Scientist: An arginine sits on a strand of our target, a DUF6894 domain-containing protein, in a site mixing charged and hydrophobic side chains. The binder is an antibody Fv.

Target sequence: MPRYFFHVRDAQGLSVDMEGAILSTDEQAKREAVQAAKEMLAEKILRDEILDGAAFEVVRSDGILIAKIPLKSVIRLK

Starting design: VH: QVQLQESGPGLVKPSQTLSLTCSFSGFSLSIPGYAVGWIRQPSGKGLEWLAYINSDDSKSYNPSLKSRLTISKDTSKNQVSLKITSVTAADTAVYFCARNESNLFFYWGQGTLVTVSS VL: DIQMTQSTSSLSASVGDRVTITCRASQRIDELLAWYQQKPGKAVKLLIYYADDLRSGVPSRFSGSGSGTDYTLTISSLQQEDFATYFCQQLYTGNLTFGQGTKLEIK

The predicted pose of the binder on its target:
């Protein structure tokens, strides 16, 4: 099963996920990233932090970008 | 400060193997978010990606050139090497190394010219 | 393979002009596109990633847009230091490909 890394990029640069996670499919990795984005967004809101364009970059261990998940993209607004 | 610098032979004869070395500083290739790759540019032409190597030693190659390319790293020396076998005049170009992050090339070397000539 | 086409190989413009440079992908790339600037004698610079995200330290006169197969780089008020060659790059597949470049020349 591949290892996936959940790096976070914002205006300050890349926050590296040093450990990653072993997941069965690229689709599972995308779902985990969406969940992680929701959790990070909630924490930023609680701390009154500016989102600063932050996004998860989901990268498989062979270097392939699986998905880019902006934190804003997980918010439902009218 | 992230810096990368290419070194190469300058001149190579046809049919020989071209060897290039990228020496870098300001980061370690042991970090999973970083890869180092090679891009070349023939005079007056566009950019062509050749290969990159990741922290876990996994490698990606341009499929049109894969049979002639070998990329390797020495993490303790902060070096990445590229070999191109059986060179021809079509391999004359400026060769760049660059740090890749999520398929993006954030930091580039200045490039080194390699001329293939008899 | 995803082919990246920059239909204009060179443009001439004056300082202060608004300039657009276009890039077309041979298939949809989901905004996974970067723009690079190359000046003679200098290292290549990444300007914009993910189609519209401006890299820190890049002047705000640079912007990117597009979706699907069609993408643009815009310089809102051209400066003397902006004459260079501009390349797009797709990052949708592991076989990374660049456009052939657009050279921006000052009149």
């Amino acid at each position: 099963m591949p290892r996936y890394f959940f790096h976070v990029r914002d205006a300050q640069g890349l926050s590296v996920d040093m450990e990653g996670a072993i997941l069965s499919t690229d689709e599972q990795a995308k779902r985990e990233a969406v969940q992680a984005a929701k959790e990070m967004l909630a924490e930023k809101i609680l701390r009154d932090e500016i989102l600063d364009g932050a996004a998860f970059e989901v990268v498989r261990s062979d270097g392939i970008l699986i998905a880019k998940i902006p934190l804003k993209s997980v918010i439902r607004l009218k | 400060q992230v810096q990368l610098q290419e070194s190469g032979p300058g001149l190579v004869k046809p049919s020989q193997t071209l060897s290039l070395t990228c020496s870098f500083s300001g980061f370690s290739l042991s970090i999973p978010g970083y890869a180092v790759g090679w891009i070349r540019q023939p005079s007056g032409k566009g950019l062509e990606w050749l290969a990159y190597i990741n922290s876990d030693d996994s490698k990606s190659y341009n499929p049109s050139l894969k049979s002639r390319l070998t990329i390797s790293k020495d993490t303790s020396k902060n070096q990445v090497s590229l070999k191109i076998t059986s060179v021809t005049a079509a391999d004359t170009a400026v060769y760049f190394c660059a740090r890749n992050e999520s398929n993006l090339f954030f930091y580039w070397g200045q490039g080194t010219l390699v001329t293939v000539s008899s | 393979d995803i082919q990246m086409t920059q239909s204009t190989s060179s443009l001439s413009a004056s300082v202060g002009d608004r300039v657009t440079i276009t890039c077309r992908a041979s298939q949809r790339i989901d905004e996974l596109l970067a723009w690079y600037q190359q000046k003679p004698g200098k290292a290549v610079k990444l300007l914009i990633y993910y189609a519209d995200d401006l890299r820190s330290g890049v002047p705000s006169r640079f912007s990117g847009s597009g979706s699907g197969t069609d993408y643009t780089l815009t310089i809102s008020s051209l400066q003397q230091e902006d004459f260079a060659t501009y390349f797009c790059q797709q990052l949708y597949t592991g076989n990374l490909t660049f456009g052939q470049g657009t050279k921006l020349e000052i009149k």

Colleague: That arginine is R9. Target residues have no prefix, while H: and L: mark the binder's heavy and light chains, each numbered sequentially. All structures and binding effects here are computed predictions, not laboratory measurements.

Scientist: What happens with L:Y50W and L:D53K in CDR-L2?

Colleague: The design ranks worse than the start. L:Y50 hydrogen-bonds to E57 and rests against E57 and K68, while L:D53 forms a salt bridge with K68. Tryptophan lacks the hydroxyl and lysine may repel K68, but the variant cannot be placed reliably, and neither mutation is isolated.

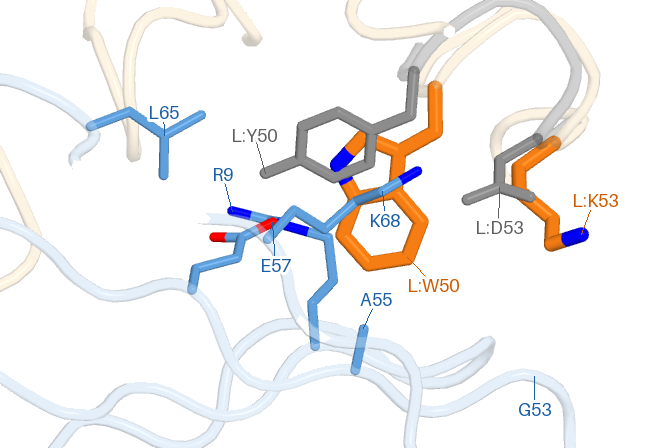
L:Y50W and L:D53K near E57 and K68, with old side chains gray, new ones orange and target residues blue. Only one of the repeated predictions is pictured each time, with dashes for its possible hydrogen bonds; a bond that most other predictions lack is treated as absent in the text.

Scientist: And L:Y50W with H:Y52L in CDR-H2?

Colleague: That is expected to be a far weaker binder. It alters both the tyrosine at E57 and the one lying against G63. The new contacts are uncertain, so either mutation could be responsible.

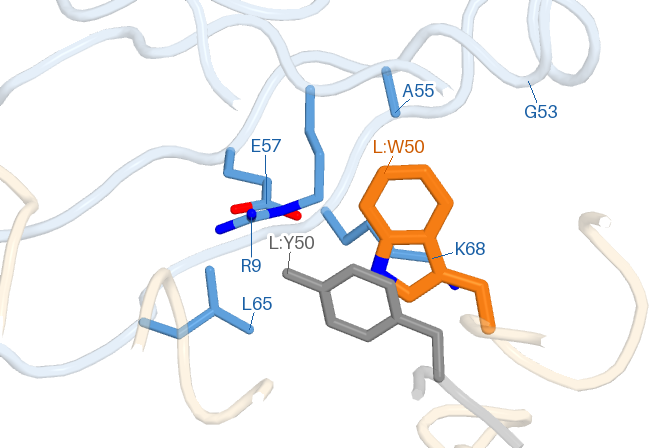
L:Y50W with R9, E57, L65 and K68.

Scientist: What about H:F106L alone, in CDR-H3?

Colleague: It ranks far worse. The phenylalanine lies against R9, and a flat ring probably suits arginine's flat, charged end better than branched leucine does. No dependable pose emerges to confirm that.

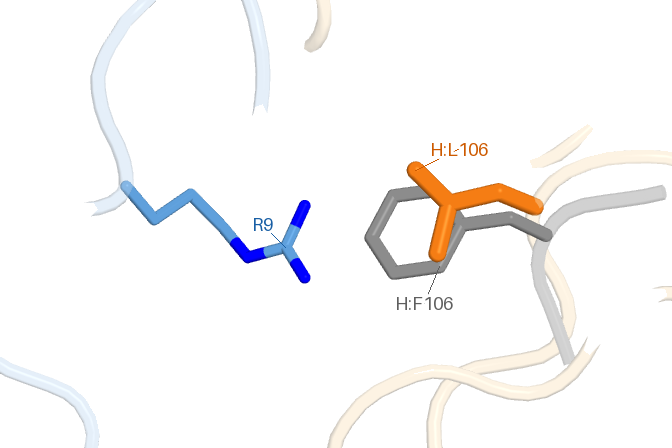
H:F106L beside R9.

Scientist: How does L:Y50V fare?

Colleague: It is predicted to diminish binding sharply. Its placement is unresolved, but valine cannot hydrogen-bond to E57 through its side chain, and is probably too short to cover E57 and K68 as tyrosine does.

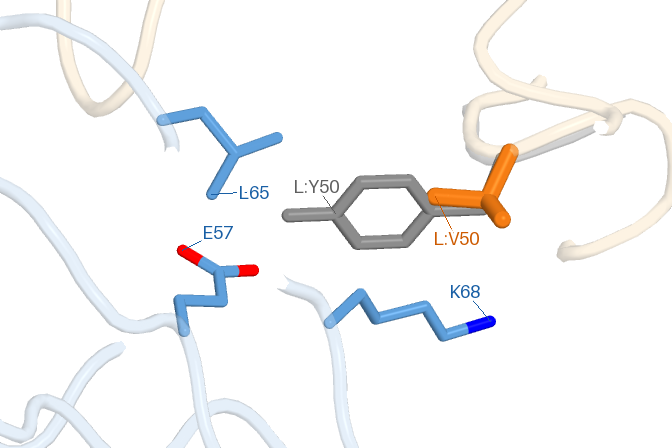
L:Y50V laid onto the earlier design's pose, with E57, L65 and K68.

Scientist: And H:E101T in CDR-H3?

Colleague: By the score it is far inferior, so the start remains the working design. The glutamate forms a salt bridge with R9 and touches L14. Short, neutral threonine cannot supply that charge pairing, a likely explanation, although the variant has no trustworthy pose.

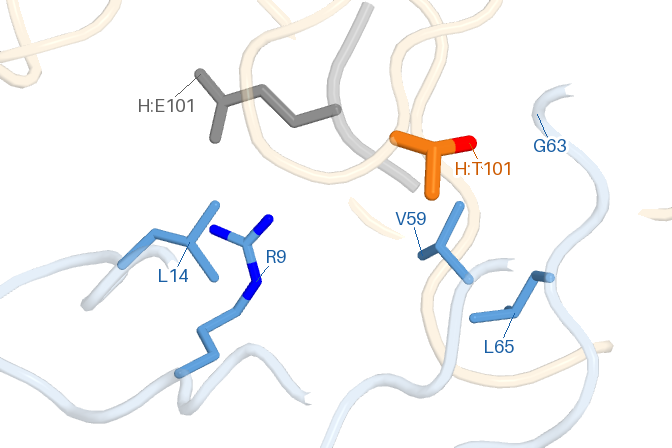
H:E101T with R9, L14 and V59.

Scientist: What does H:D56E do in CDR-H2?

Colleague: It is predicted to boost binding greatly, and joins the working design. Aspartate only grazes S61, whereas glutamate reaches the F5 ring. The charge is unchanged, so the extra methylene's reach probably matters. Nearby, H:N54 shifts its hydrogen bond from the backbone of D62 to that of S61, and H:S58 loses its own bond to S61.

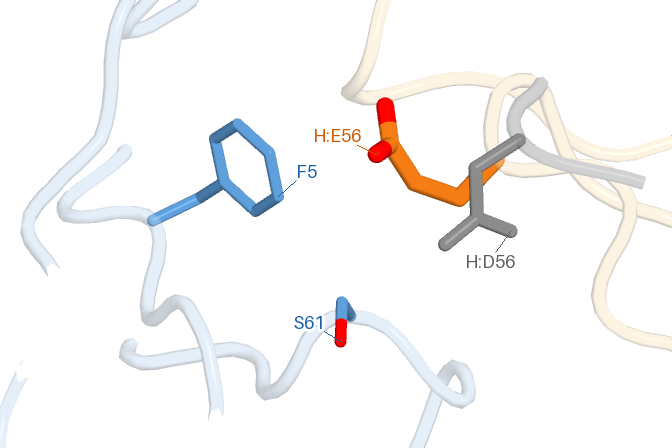
H:D56E with F5 and S61.

Scientist: And H:S60R in the same loop?

Colleague: This design ranks better, and the mutation is kept. Serine hardly reaches D62. The long, positive arginine forms a salt bridge with it, hydrogen-bonds to its backbone and leans on I64, plausibly suiting both the acidic and hydrophobic parts of that target loop.

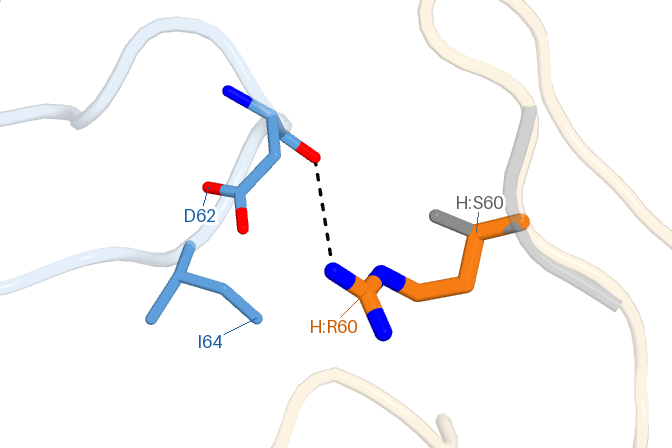
H:S60R with D62 and I64.

Scientist: What about H:I31T in CDR-H1 together with H:N103Q in CDR-H3?

Colleague: The result is expected to be a stronger binder, and both enter the working design. H:T31 touches V16 as isoleucine does. Where asparagine only brushes G63 and L65, the longer H:Q103 settles against I64 and L65 and hydrogen-bonds to the L65 backbone. Meanwhile H:S58 loses a bond to the D62 backbone, and L:L32 loses contact with L65. The glutamine's contacts look useful, but neither mutation can take the credit alone.

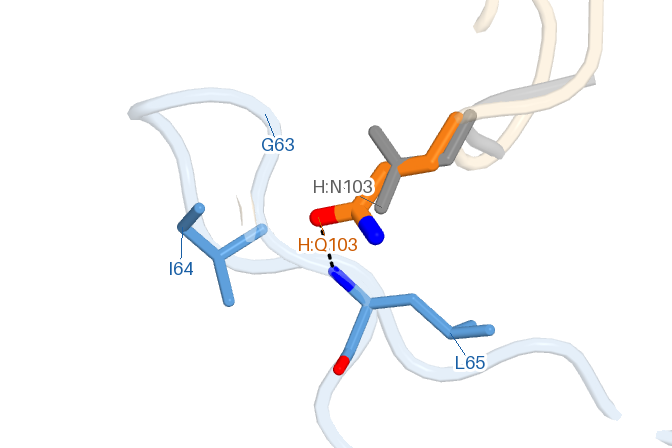
H:N103Q with G63, I64 and L65.

Scientist: How about H:G33Y in CDR-H1 with H:Y52A?

Colleague: It ranks far worse than the working design. Tyrosine presses against H7, L14 and V16, which glycine scarcely meets, and hydrogen-bonds to R9 and E57. H:R60 also picks up a D62 backbone bond absent from the working design. However, alanine gives up H:Y52's faint contacts with D62, G63 and I64, H:E56 leaves F5 and S61, and H:Q103 loses its L65 bond. The added bulk may displace the binder, though the two mutations cannot be separated.

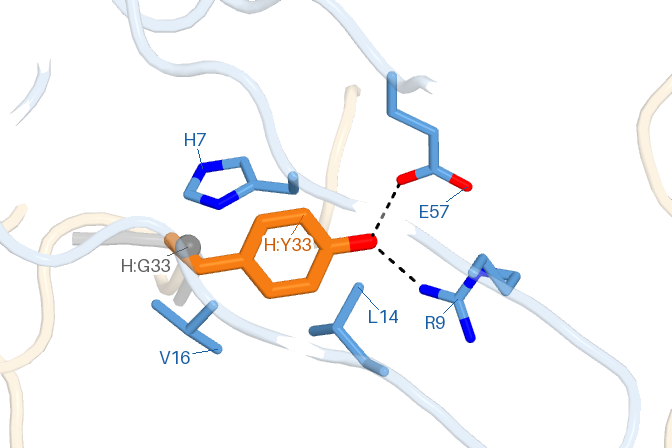
H:G33Y with H7, R9, L14, V16 and E57.

Scientist: What comes of H:Q103I?

Colleague: A far weaker binder is expected. Isoleucine still touches L65, but loses I64 and has no amide to bond with the L65 backbone. The salt bridge from L:D53 to K68 also disappears. Added contacts from H:R60 to D62, the H:E101 backbone to R9 and H:S102 to L14 apparently do not compensate.

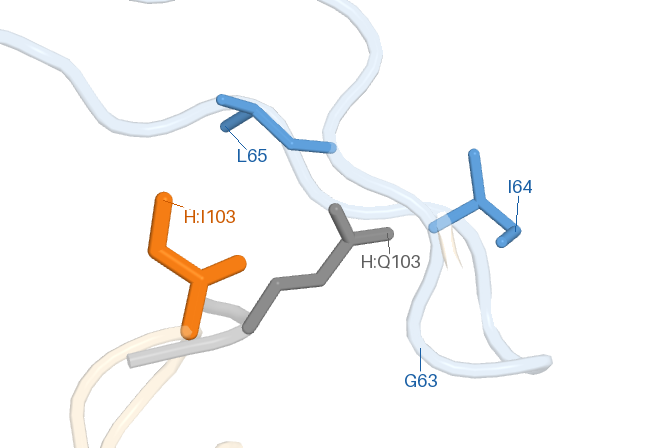
H:Q103I with G63, I64 and L65.

Scientist: And L:D53T on the light chain?

Colleague: It ranks about the same, leaving the working design unchanged. Threonine makes no lasting target contact, so the salt bridge with K68 seems to contribute little.

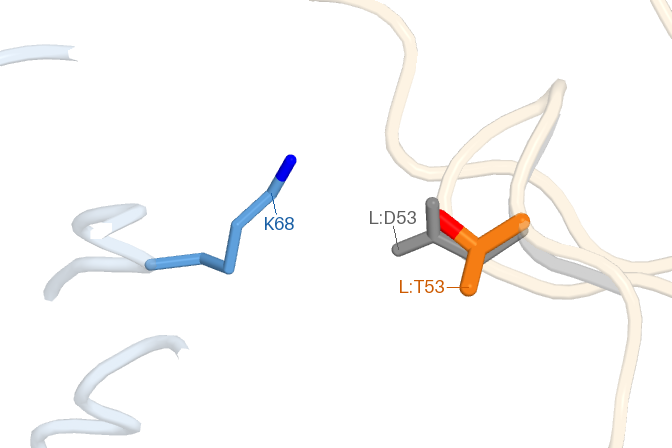
L:D53T beside K68.

Scientist: What does H:P32L do in CDR-H1?

Colleague: It is predicted to diminish binding greatly. Leucine touches F5 and M18 just as proline does, but H:T31 loses V16 and H:E56 loses S61. A larger side chain, or the loss of proline's rigidity, may shift the surrounding residues.

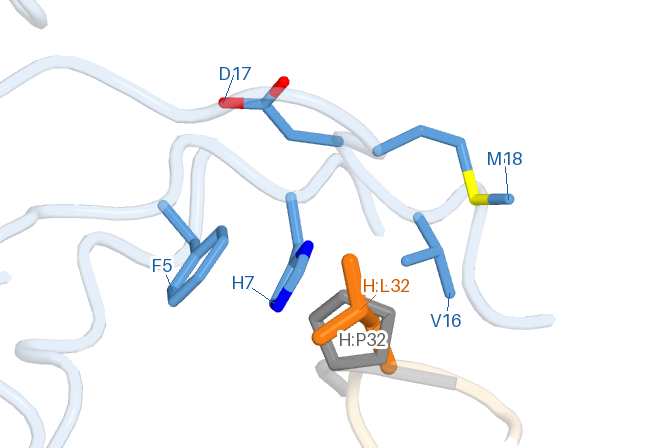
H:P32L with F5, V16 and M18.

Scientist: And H:P32A combined with H:Y52L?

Colleague: The design is about level by the score, and neither mutation is kept. Alanine retains F5 and M18, suggesting that small size matters more here than rigidity. Leucine loses the tyrosine's marginal contacts. H:Q103 lets go of L65, hydrogen bond included, perhaps offset by H:R60 bonding to the backbones of D62 and G63.

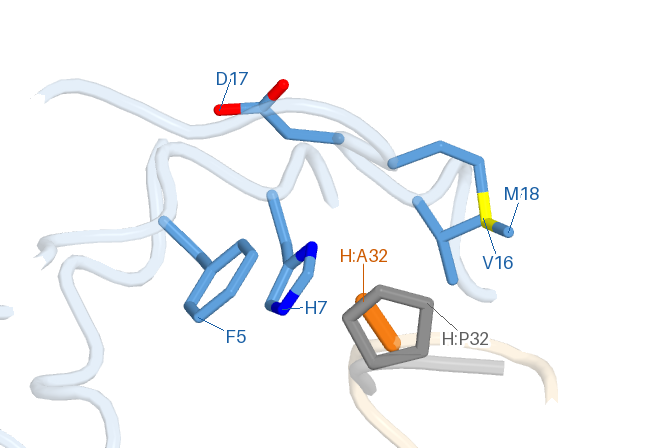
H:P32A with F5, V16 and M18.

Scientist: How does H:Q103T compare?

Colleague: It is inferior by the score. Threonine only skims G63 and L65, without glutamine's packing or backbone bond. It is polar, but probably too short.

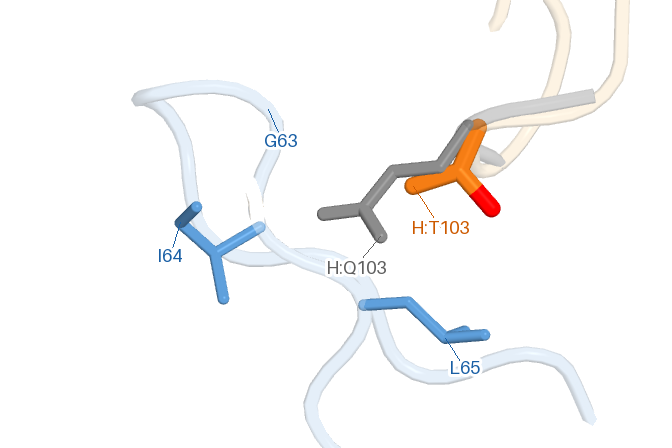
H:Q103T with G63, I64 and L65.

Scientist: And L:D53E?

Colleague: Predicted binding is essentially unchanged, and the aspartate stays. Glutamate keeps the charge but holds no steady contact with K68, again suggesting that this salt bridge is dispensable.

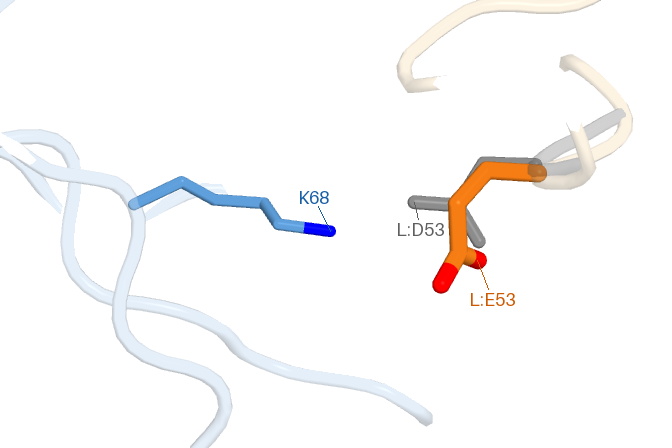
L:D53E beside K68.

Scientist: Which design is best overall?

Colleague: The one carrying H:I31T, H:D56E, H:S60R and H:N103Q. It ranks far better than the start, and its interface is predicted with confidence.

Final design: VH: QVQLQESGPGLVKPSQTLSLTCSFSGFSLSTPGYAVGWIRQPSGKGLEWLAYINSEDSKRYNPSLKSRLTISKDTSKNQVSLKITSVTAADTAVYFCARNESQLFFYWGQGTLVTVSS VL: DIQMTQSTSSLSASVGDRVTITCRASQRIDELLAWYQQKPGKAVKLLIYYADDLRSGVPSRFSGSGSGTDYTLTISSLQQEDFATYFCQQLYTGNLTFGQGTKLEIK

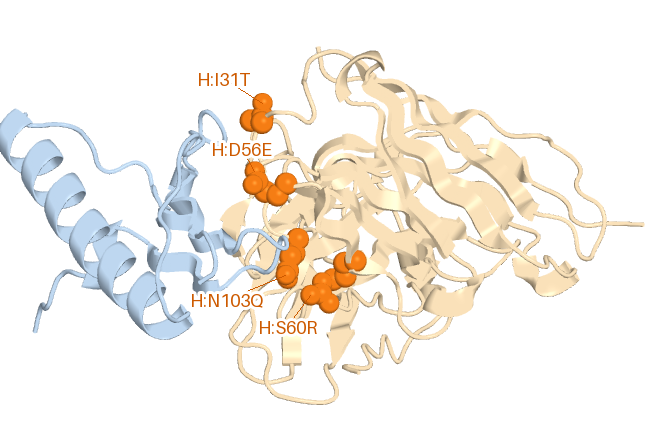
The whole final complex, with the target pale blue, the binder pale orange and side chains that differ from the start as orange spheres.

Scientist: So what does this target want from a binder?

Colleague: The predictions favor surrounding R9 with an acid at H:E101 and an aromatic ring at H:F106, alongside the framework's L:Y49. At E57 they favor tyrosine at L:Y50, with H:S102 supplying another hydrogen bond. Around the loop from S61 to L65, they prefer long polar side chains: H:E56 reaching F5 and S61, H:R60 pairing with D62, and H:Q103 meeting I64 and L65. Against F5 and M18, a compact residue such as H:P32 fits.

They disfavor removing the charge or ring facing R9, shrinking L:Y50, putting leucine at H:P32, or replacing H:Q103 with a shorter, branched residue. L:D53 tolerates threonine or glutamate. Added contacts are no guarantee of a better rank when existing ones are lost.